Side-chain swaps in an antibody against a bacterial lipoyl-binding domain

The site on this bacterial lipoyl-binding domain-containing protein posed a mixed chemical problem. Its strands and loops set acidic side chains beside small hydrophobic patches and exposed backbone, so a binder had to cover nonpolar surface without stranding polar groups. All structures and changes in binding described here were computed, not measured.

Target sequence: MKVVDLTIPDIGDADSIELIQWNFKEGETFAEGDEICDLVTDKATFSLEAPSAGVIQKILIPAKSKVEIGQKAAILEIQEDA

Starting antibody Fv: VH: EVKLVESGGGLVQPGGSLKLSCATSGFTFSRNKMYWVRQNSEKRLEWVAFITNNGESTFYADIVKGRFTISRDNAKNTLYLQMSRLKSEDTAMYYCTRVKTVKLEGPMTQLVLLDWGQGTLVTVSA VL: DIQMTQTTSSLSASLGDRVTISCRASQDIGSALNWYQQKPDGTVKLLIFYASKLQSGVPSRFSGSGSGTDYSLTISNLEQEDIATYFCQQGLTLKVTFGGGTKLEIL

Predicted starting complex, target first:
Amino acid sequence: MKVVDLTIPDIGDADSIELIQWNFKEGETFAEGDEICDLVTDKATFSLEAPSAGVIQKILIPAKSKVEIGQKAAILEIQEDA
Amino acid sequence: EVKLVESGGGLVQPGGSLKLSCATSGFTFSRNKMYWVRQNSEKRLEWVAFITNNGESTFYADIVKGRFTISRDNAKNTLYLQMSRLKSEDTAMYYCTRVKTVKLEGPMTQLVLLDWGQGTLVTVSA
Amino acid sequence: DIQMTQTTSSLSASLGDRVTISCRASQDIGSALNWYQQKPDGTVKLLIFYASKLQSGVPSRFSGSGSGTDYSLTISNLEQEDIATYFCQQGLTLKVTFGGGTKLEIL
Repeated sequence: MKVVDLTIPDIGDADSIELIQWNFKEGETFAEGDEICDLVTDKATFSLEAPSAGVIQKILIPAKSKVEIGQKAAILEIQEDA
Repeated sequence: EVKLVESGGGLVQPGGSLKLSCATSGFTFSRNKMYWVRQNSEKRLEWVAFITNNGESTFYADIVKGRFTISRDNAKNTLYLQMSRLKSEDTAMYYCTRVKTVKLEGPMTQLVLLDWGQGTLVTVSA
Repeated sequence: DIQMTQTTSSLSASLGDRVTISCRASQDIGSALNWYQQKPDGTVKLLIFYASKLQSGVPSRFSGSGSGTDYSLTISNLEQEDIATYFCQQGLTLKVTFGGGTKLEIL
């Protein structure tokens, strides 16, 4: 297991980004490809996917928050590649 | 079987209030985003309000913002729409809809109205 | 906001016919386009999502196509149960919008 940051990706030209929902709680396990949280902009809707199976260690940004590209949204503990 | 049943519509005077309910069954309500969508007398469909799974984020069409409040009770599997300061232009059939999120390219998603109730009629008339 | 246009408001056809209903978005929506059927009694059902994907339980005589700003719903081998109004909807933005509808009548 390794600890990584979940960061807001570069999603292109948008006026603002809002994190509207966490799909998992702190300590709840997820599988690779699961949608961890949902974002919206004026241009589109987005979901951030789990890079591998793991757990949310800590949520840094509550739902209904404006966020910036590159901002740390959560700390994840995930499985390492074999 | 998925069911969405709206209720609480009726005749109300301008400036009045109504509270709509949508009773749901046949799916895990707490795992689903929801819309209220309305259809006016010209048969035009328009979204009214949107709520996330646990109700932390809500969004409203500009024409109802400040007058309508969407909410949910996940223990009762019920979606609500509180309508205040009603206007004649709010006359419509109000539908409760279950959202399906579908992946597009990369992290982008689209919103699909997977299941619809039969609607409840709101008439705002002097 | 993204405007959705269905230029044909009503359409008549015969049983067994093939019909195509058009929908245009005011900007590229990346195939985030869904089709709905509203029966005369007011009930609404999802037919097609992501421009061309058939919803579970929907007859295969329904199909969708298009990309960018231009989309179509095709109904092959029309049946009496297909008497309905058909709406397109963009789902790219949270502020979803609908076309004005195309009413299908069967002669």

Binder residues carry H: (heavy chain) or L: (light chain), target residues carry no prefix, and numbering is sequential along each chain. Initially, H:K33 formed a salt bridge with D38, CDR-H2 covered I20 and Q21, and CDR-H3 and CDR-L3 met the strand from A44 to E49. Each candidate was built from, and compared with, the best design so far.

The first candidate carried H:E56F in CDR-H2, where glutamate rested against A63. The predicted effect on binding was strongly unfavorable. No reliable pose emerged, leaving the cause unclear, and the swap was dropped.

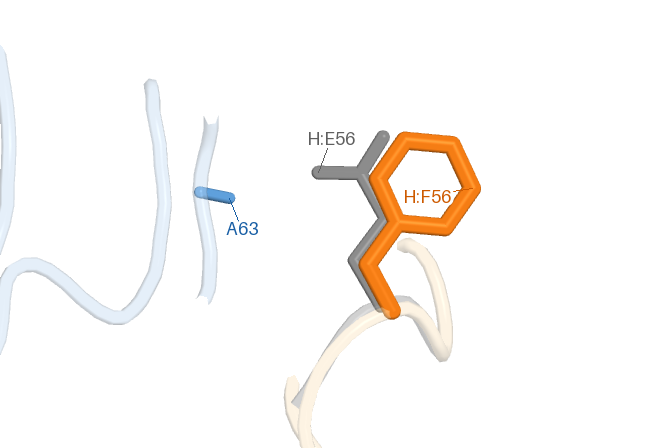
H:E56F near A63, overlaid on the earlier design's pose, with the old side chain gray, the new one orange and target residues blue. Dashes in these pictures mark polar contacts in a single prediction; only those that persist from model to model count as bonds in the text.

H:R31K replaced a CDR-H1 arginine that grazed E28. This variant was predicted to be better able to bind and became the best design so far. The lysine kept the positive charge but made no persistent target contact, so the contacts did not explain the gain.

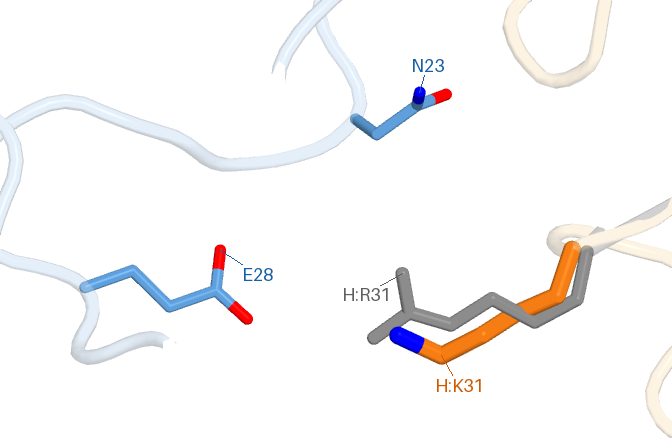
H:R31K with N23 and E28.

H:P107L and H:Q110E were combined in CDR-H3. The proline lay against F46 and hydrogen-bonded to S47, backbone to backbone, while the glutamine brushed T45. Calculations indicated that the pair favored complex formation, and both were kept. Leucine preserved the S47 bond and reached P9, glutamate still only brushed T45, and H:M108 gained contact with A44. Better nonpolar coverage may have helped, but neither swap could be credited alone.

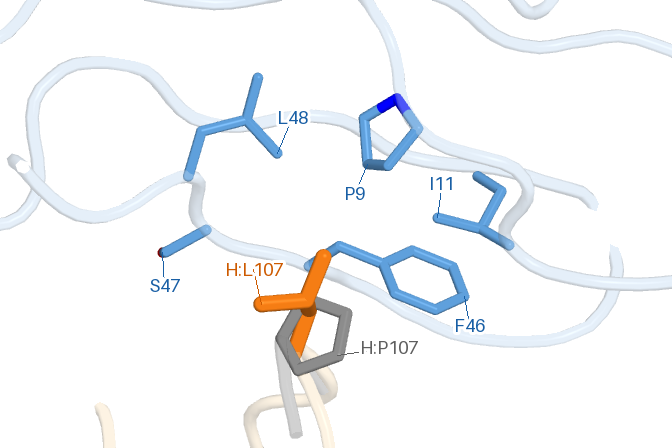
H:P107L with P9, I11, F46, S47 and L48.

H:K103F replaced a CDR-H3 lysine that touched E35 and formed a salt bridge with E49. It was predicted to weaken the interaction greatly and was discarded. The ring contacted E35, S47 and E49, and H:N54 gained a hydrogen bond to Q21, but H:T109 lost one to the T45 backbone. A nonpolar ring probably left the acidic pair uncompensated.

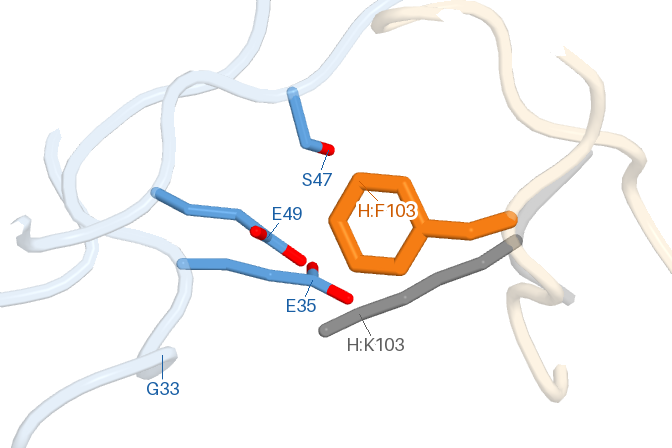
H:K103F with G33, E35, S47 and E49.

The next candidate joined H:T109L with L:T93Y. The CDR-H3 threonine hydrogen-bonded to T45 through both side chain and backbone, and the CDR-L3 threonine touched K43. The computed effect was strongly unfavorable, and neither was retained. Leucine contacted E35 and T45 through S47 but kept only backbone-to-backbone bonding, tyrosine met A44, and L:L94 gained a bond to T45. Losing the H:T109 hydroxyl was a plausible cause, though the tyrosine may have contributed.

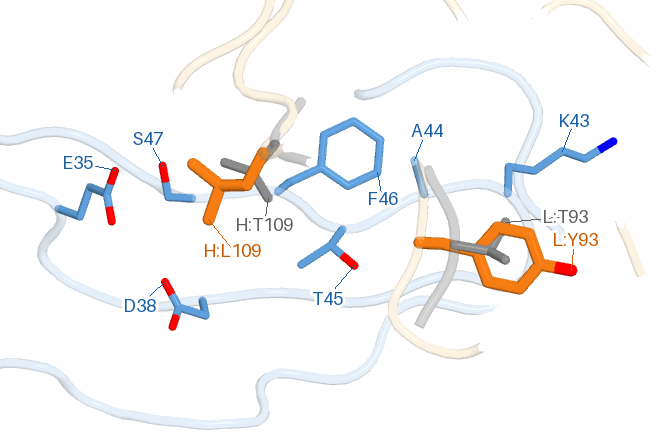
H:T109L and L:T93Y with E35, D38 and K43 through S47.

H:L107P, reverting the leucine beside P9, was paired with L:G30F at a CDR-L1 glycine without lasting target contact. The variant was predicted to bind about as well and was not adopted. Proline returned to F46 and kept the S47 bond, while phenylalanine found no stable partner. Position H:107 seemed to tolerate either residue, although opposing effects could have canceled.

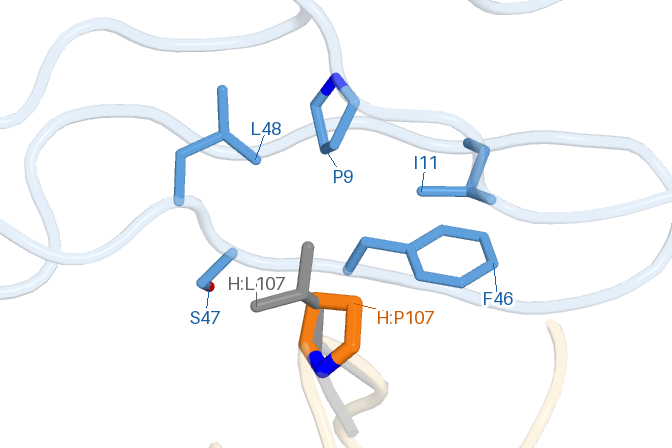
H:L107P with P9, I11, F46, S47 and L48.

H:K103N and L:L94Y changed the lysine paired with E49 and a CDR-L3 leucine resting on V40. Calculations indicated that they disfavored complex formation, and both were dropped. Tyrosine still met V40, but asparagine scarcely reached E35 or E49, and H:T109 lost a bond to the T45 backbone. The missing salt bridge was a likely, though not isolated, cause.

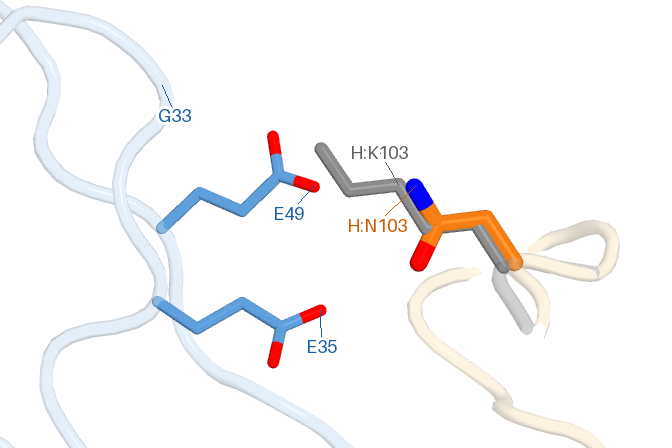
H:K103N with G33, E35 and E49.

L:G30F, at the noncontacting glycine, was next combined with L:L94V, at the leucine touching V40. The pair was predicted to strengthen the interaction and was carried forward. Valine maintained the V40 contact, and phenylalanine again had no regular partner. The smaller side chain may have fitted V40 better, but the contacts neither showed this nor separated the swaps.

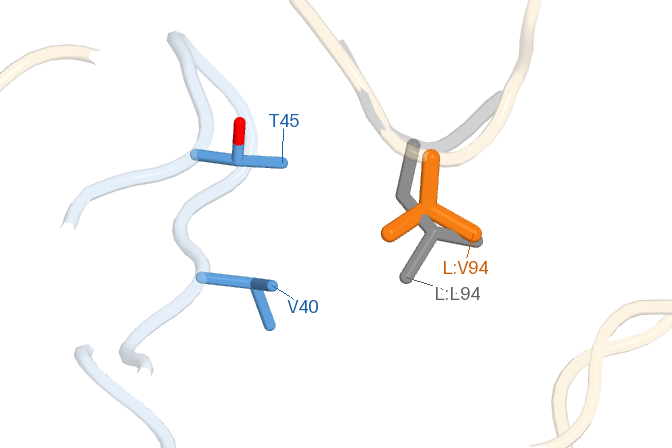
L:L94V with V40 and T45.

L:L92F enlarged a CDR-L3 leucine that lay against A44 and hydrogen-bonded to T45 through its backbone. The predicted effect was strongly unfavorable, so leucine stayed. Phenylalanine still touched A44, but some bonding to T45 disappeared and H:M108 lost its A44 contact. The ring probably crowded a spot shared by both chains.

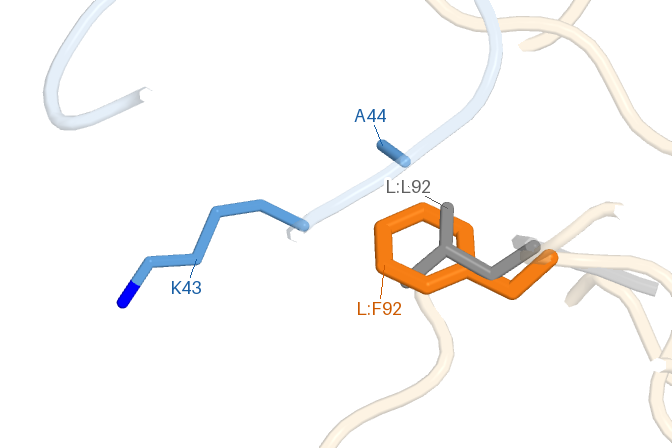
L:L92F with K43 and A44.

H:T109G removed the side chain that bonded to T45 and now also touched F46. This variant was expected to be far less able to bind and was rejected. It gave no dependable pose. Loss of the hydroxyl, perhaps with added loop flexibility, may have undermined the pairing with the target strand.

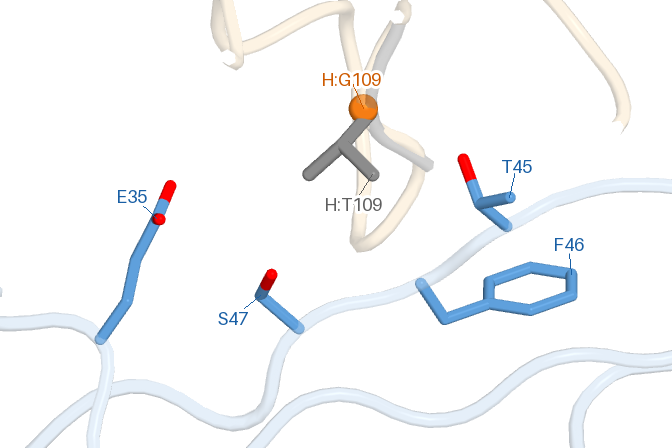
H:T109G with E35, T45, F46 and S47.

H:T52I and H:L107V altered the CDR-H2 threonine against I20 and Q21 and the leucine that touched P9 and bonded to S47. Calculations indicated that the pair strongly disfavored complex formation, and it was discarded. Without a trustworthy pose, the loss could not be traced to either swap.

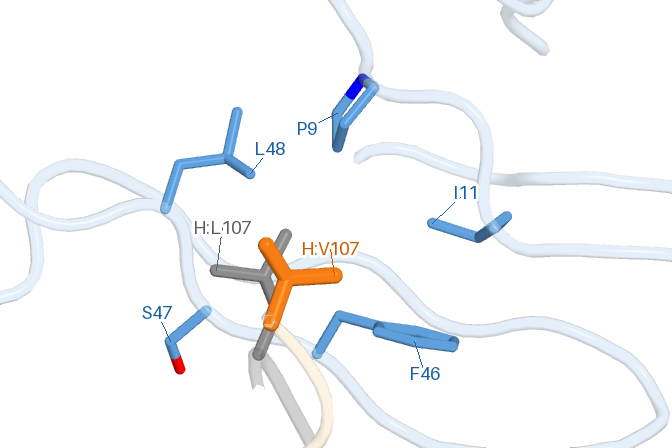
H:L107V with P9, I11, F46, S47 and L48.

H:N53G and H:T109F replaced a CDR-H2 asparagine, which touched Q21 and bonded to it through the backbone, and the threonine bonded to T45. They were predicted to weaken the interaction and were not kept. Glycine retained only the Q21 bond. Phenylalanine kept backbone bonding to T45 and contacted D38 and T45 through S47, while H:L107 gained F46. The added packing apparently did not repay the loss of the hydroxyl, the asparagine side chain, or both.

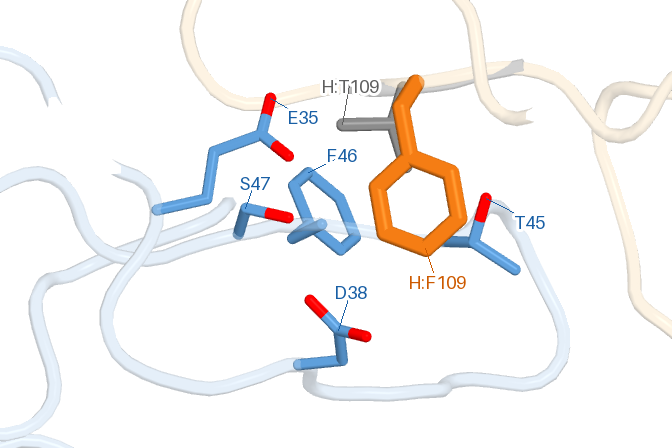
H:T109F with E35, D38, T45, F46 and S47.

H:T52D and H:F59K put charges into CDR-H2, where threonine touched I20 and Q21 and phenylalanine covered I20 and V40. The computed effect was strongly unfavorable, and both were dropped. Aspartate lost I20, while lysine kept I20, lost V40 and formed a salt bridge with E18. Elsewhere, H:K31 paired with E28, H:F50 met I20 and H:S57 bonded to K64, but H:M108 lost A44. The new polar contacts probably could not offset placing charges on a hydrophobic patch.

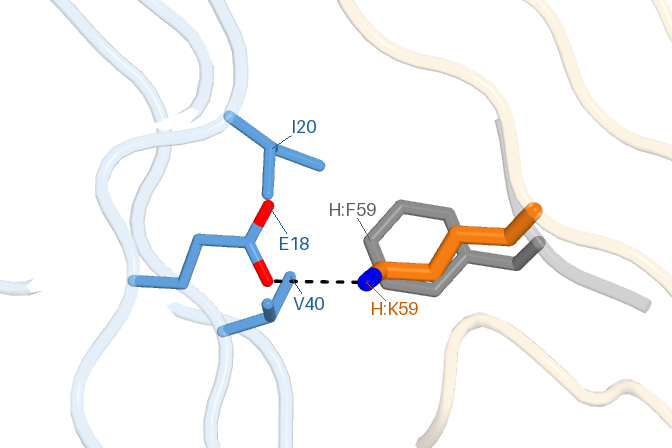
H:F59K with E18, I20 and V40.

H:L111F enlarged a CDR-H3 leucine that only skimmed T45. The variant was predicted to be about equally able to bind, so leucine remained. The ring made fuller contact with T45, which evidently added little at this marginal position.

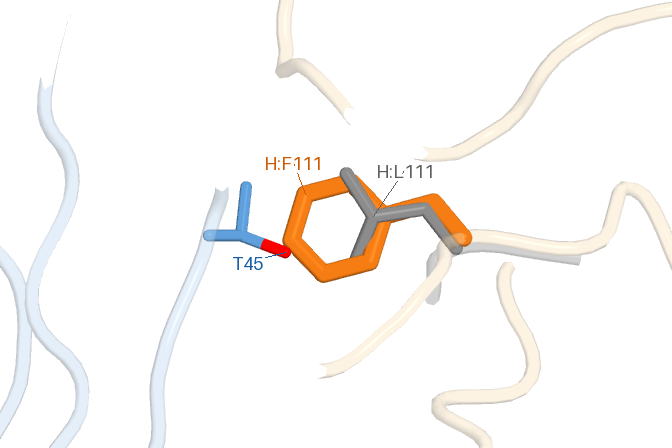
H:L111F with T45.

H:K103Q replaced the lysine that contacted E35, paired with E49 and now also bonded to the G33 backbone. Calculations indicated that it disfavored complex formation, and it was rejected. Glutamine kept only a hydrogen bond to E49. Together with the phenylalanine and asparagine results, this suggested that the pocket preferred a long, positively charged side chain.

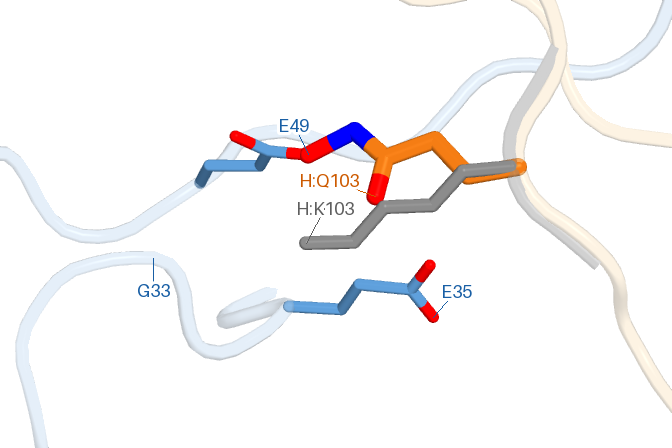
H:K103Q with G33, E35 and E49.

H:E110D shortened the glutamate that brushed T45, and L:G91I added bulk at a CDR-L3 glycine with no consistent target contact. The pair was predicted to weaken the interaction greatly and was dropped. No credible pose was obtained. Either swap might have distorted its loop next to H:T109 or L:L92, but no contacts were available to confirm this.

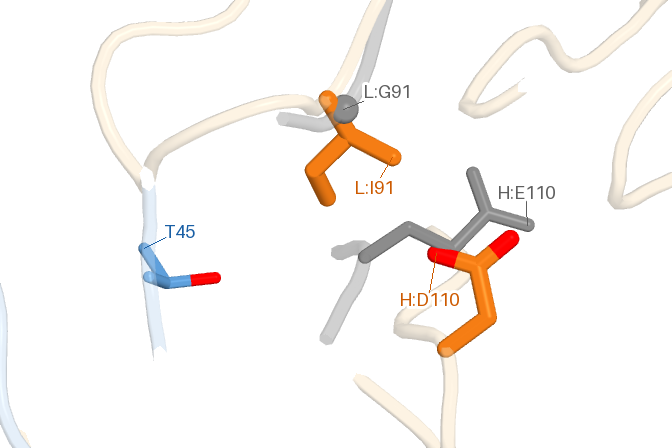
H:E110D and L:G91I with T45, overlaid on the earlier design's pose.

The best design overall carried H:R31K, H:P107L, H:Q110E, L:G30F and L:L94V. It had a confidently modeled interface and was predicted to bind far better than the starting antibody.

Final sequence: VH: EVKLVESGGGLVQPGGSLKLSCATSGFTFSKNKMYWVRQNSEKRLEWVAFITNNGESTFYADIVKGRFTISRDNAKNTLYLQMSRLKSEDTAMYYCTRVKTVKLEGLMTELVLLDWGQGTLVTVSA VL: DIQMTQTTSSLSASLGDRVTISCRASQDIFSALNWYQQKPDGTVKLLIFYASKLQSGVPSRFSGSGSGTDYSLTISNLEQEDIATYFCQQGLTVKVTFGGGTKLEIL

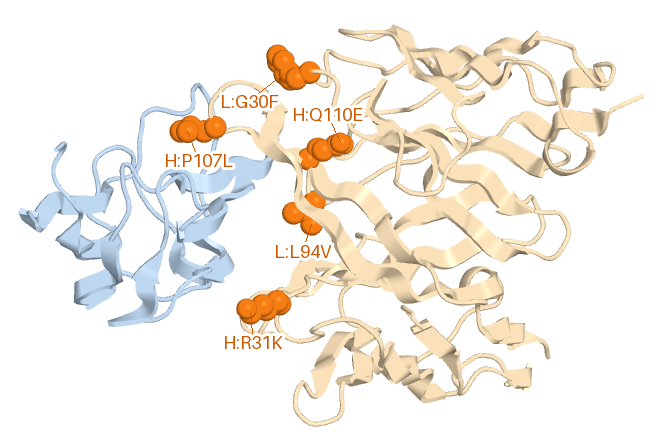
The final complex, with the target pale blue, the binder pale orange and side chains that differ from the start as orange spheres.

For this target, the predictions favored threonine at H:109 for hydrogen bonding to T45, lysine at H:103 against E35 and E49, and leucine rather than phenylalanine at L:92 beside A44. The favored design also used nonpolar side chains at H:59, H:107, H:108 and L:94 to cover I20, P9, F46 and V40, and kept H:T52 against I20 and Q21, glutamate at H:56, and the untested salt bridge from H:K33 to D38. The predictions argued against neutralizing H:103, removing the H:109 hydroxyl, placing phenylalanine at H:56, or putting charges at H:52 and H:59 together. Larger side chains with more contacts did not substitute for well-matched charges and hydrogen bonds.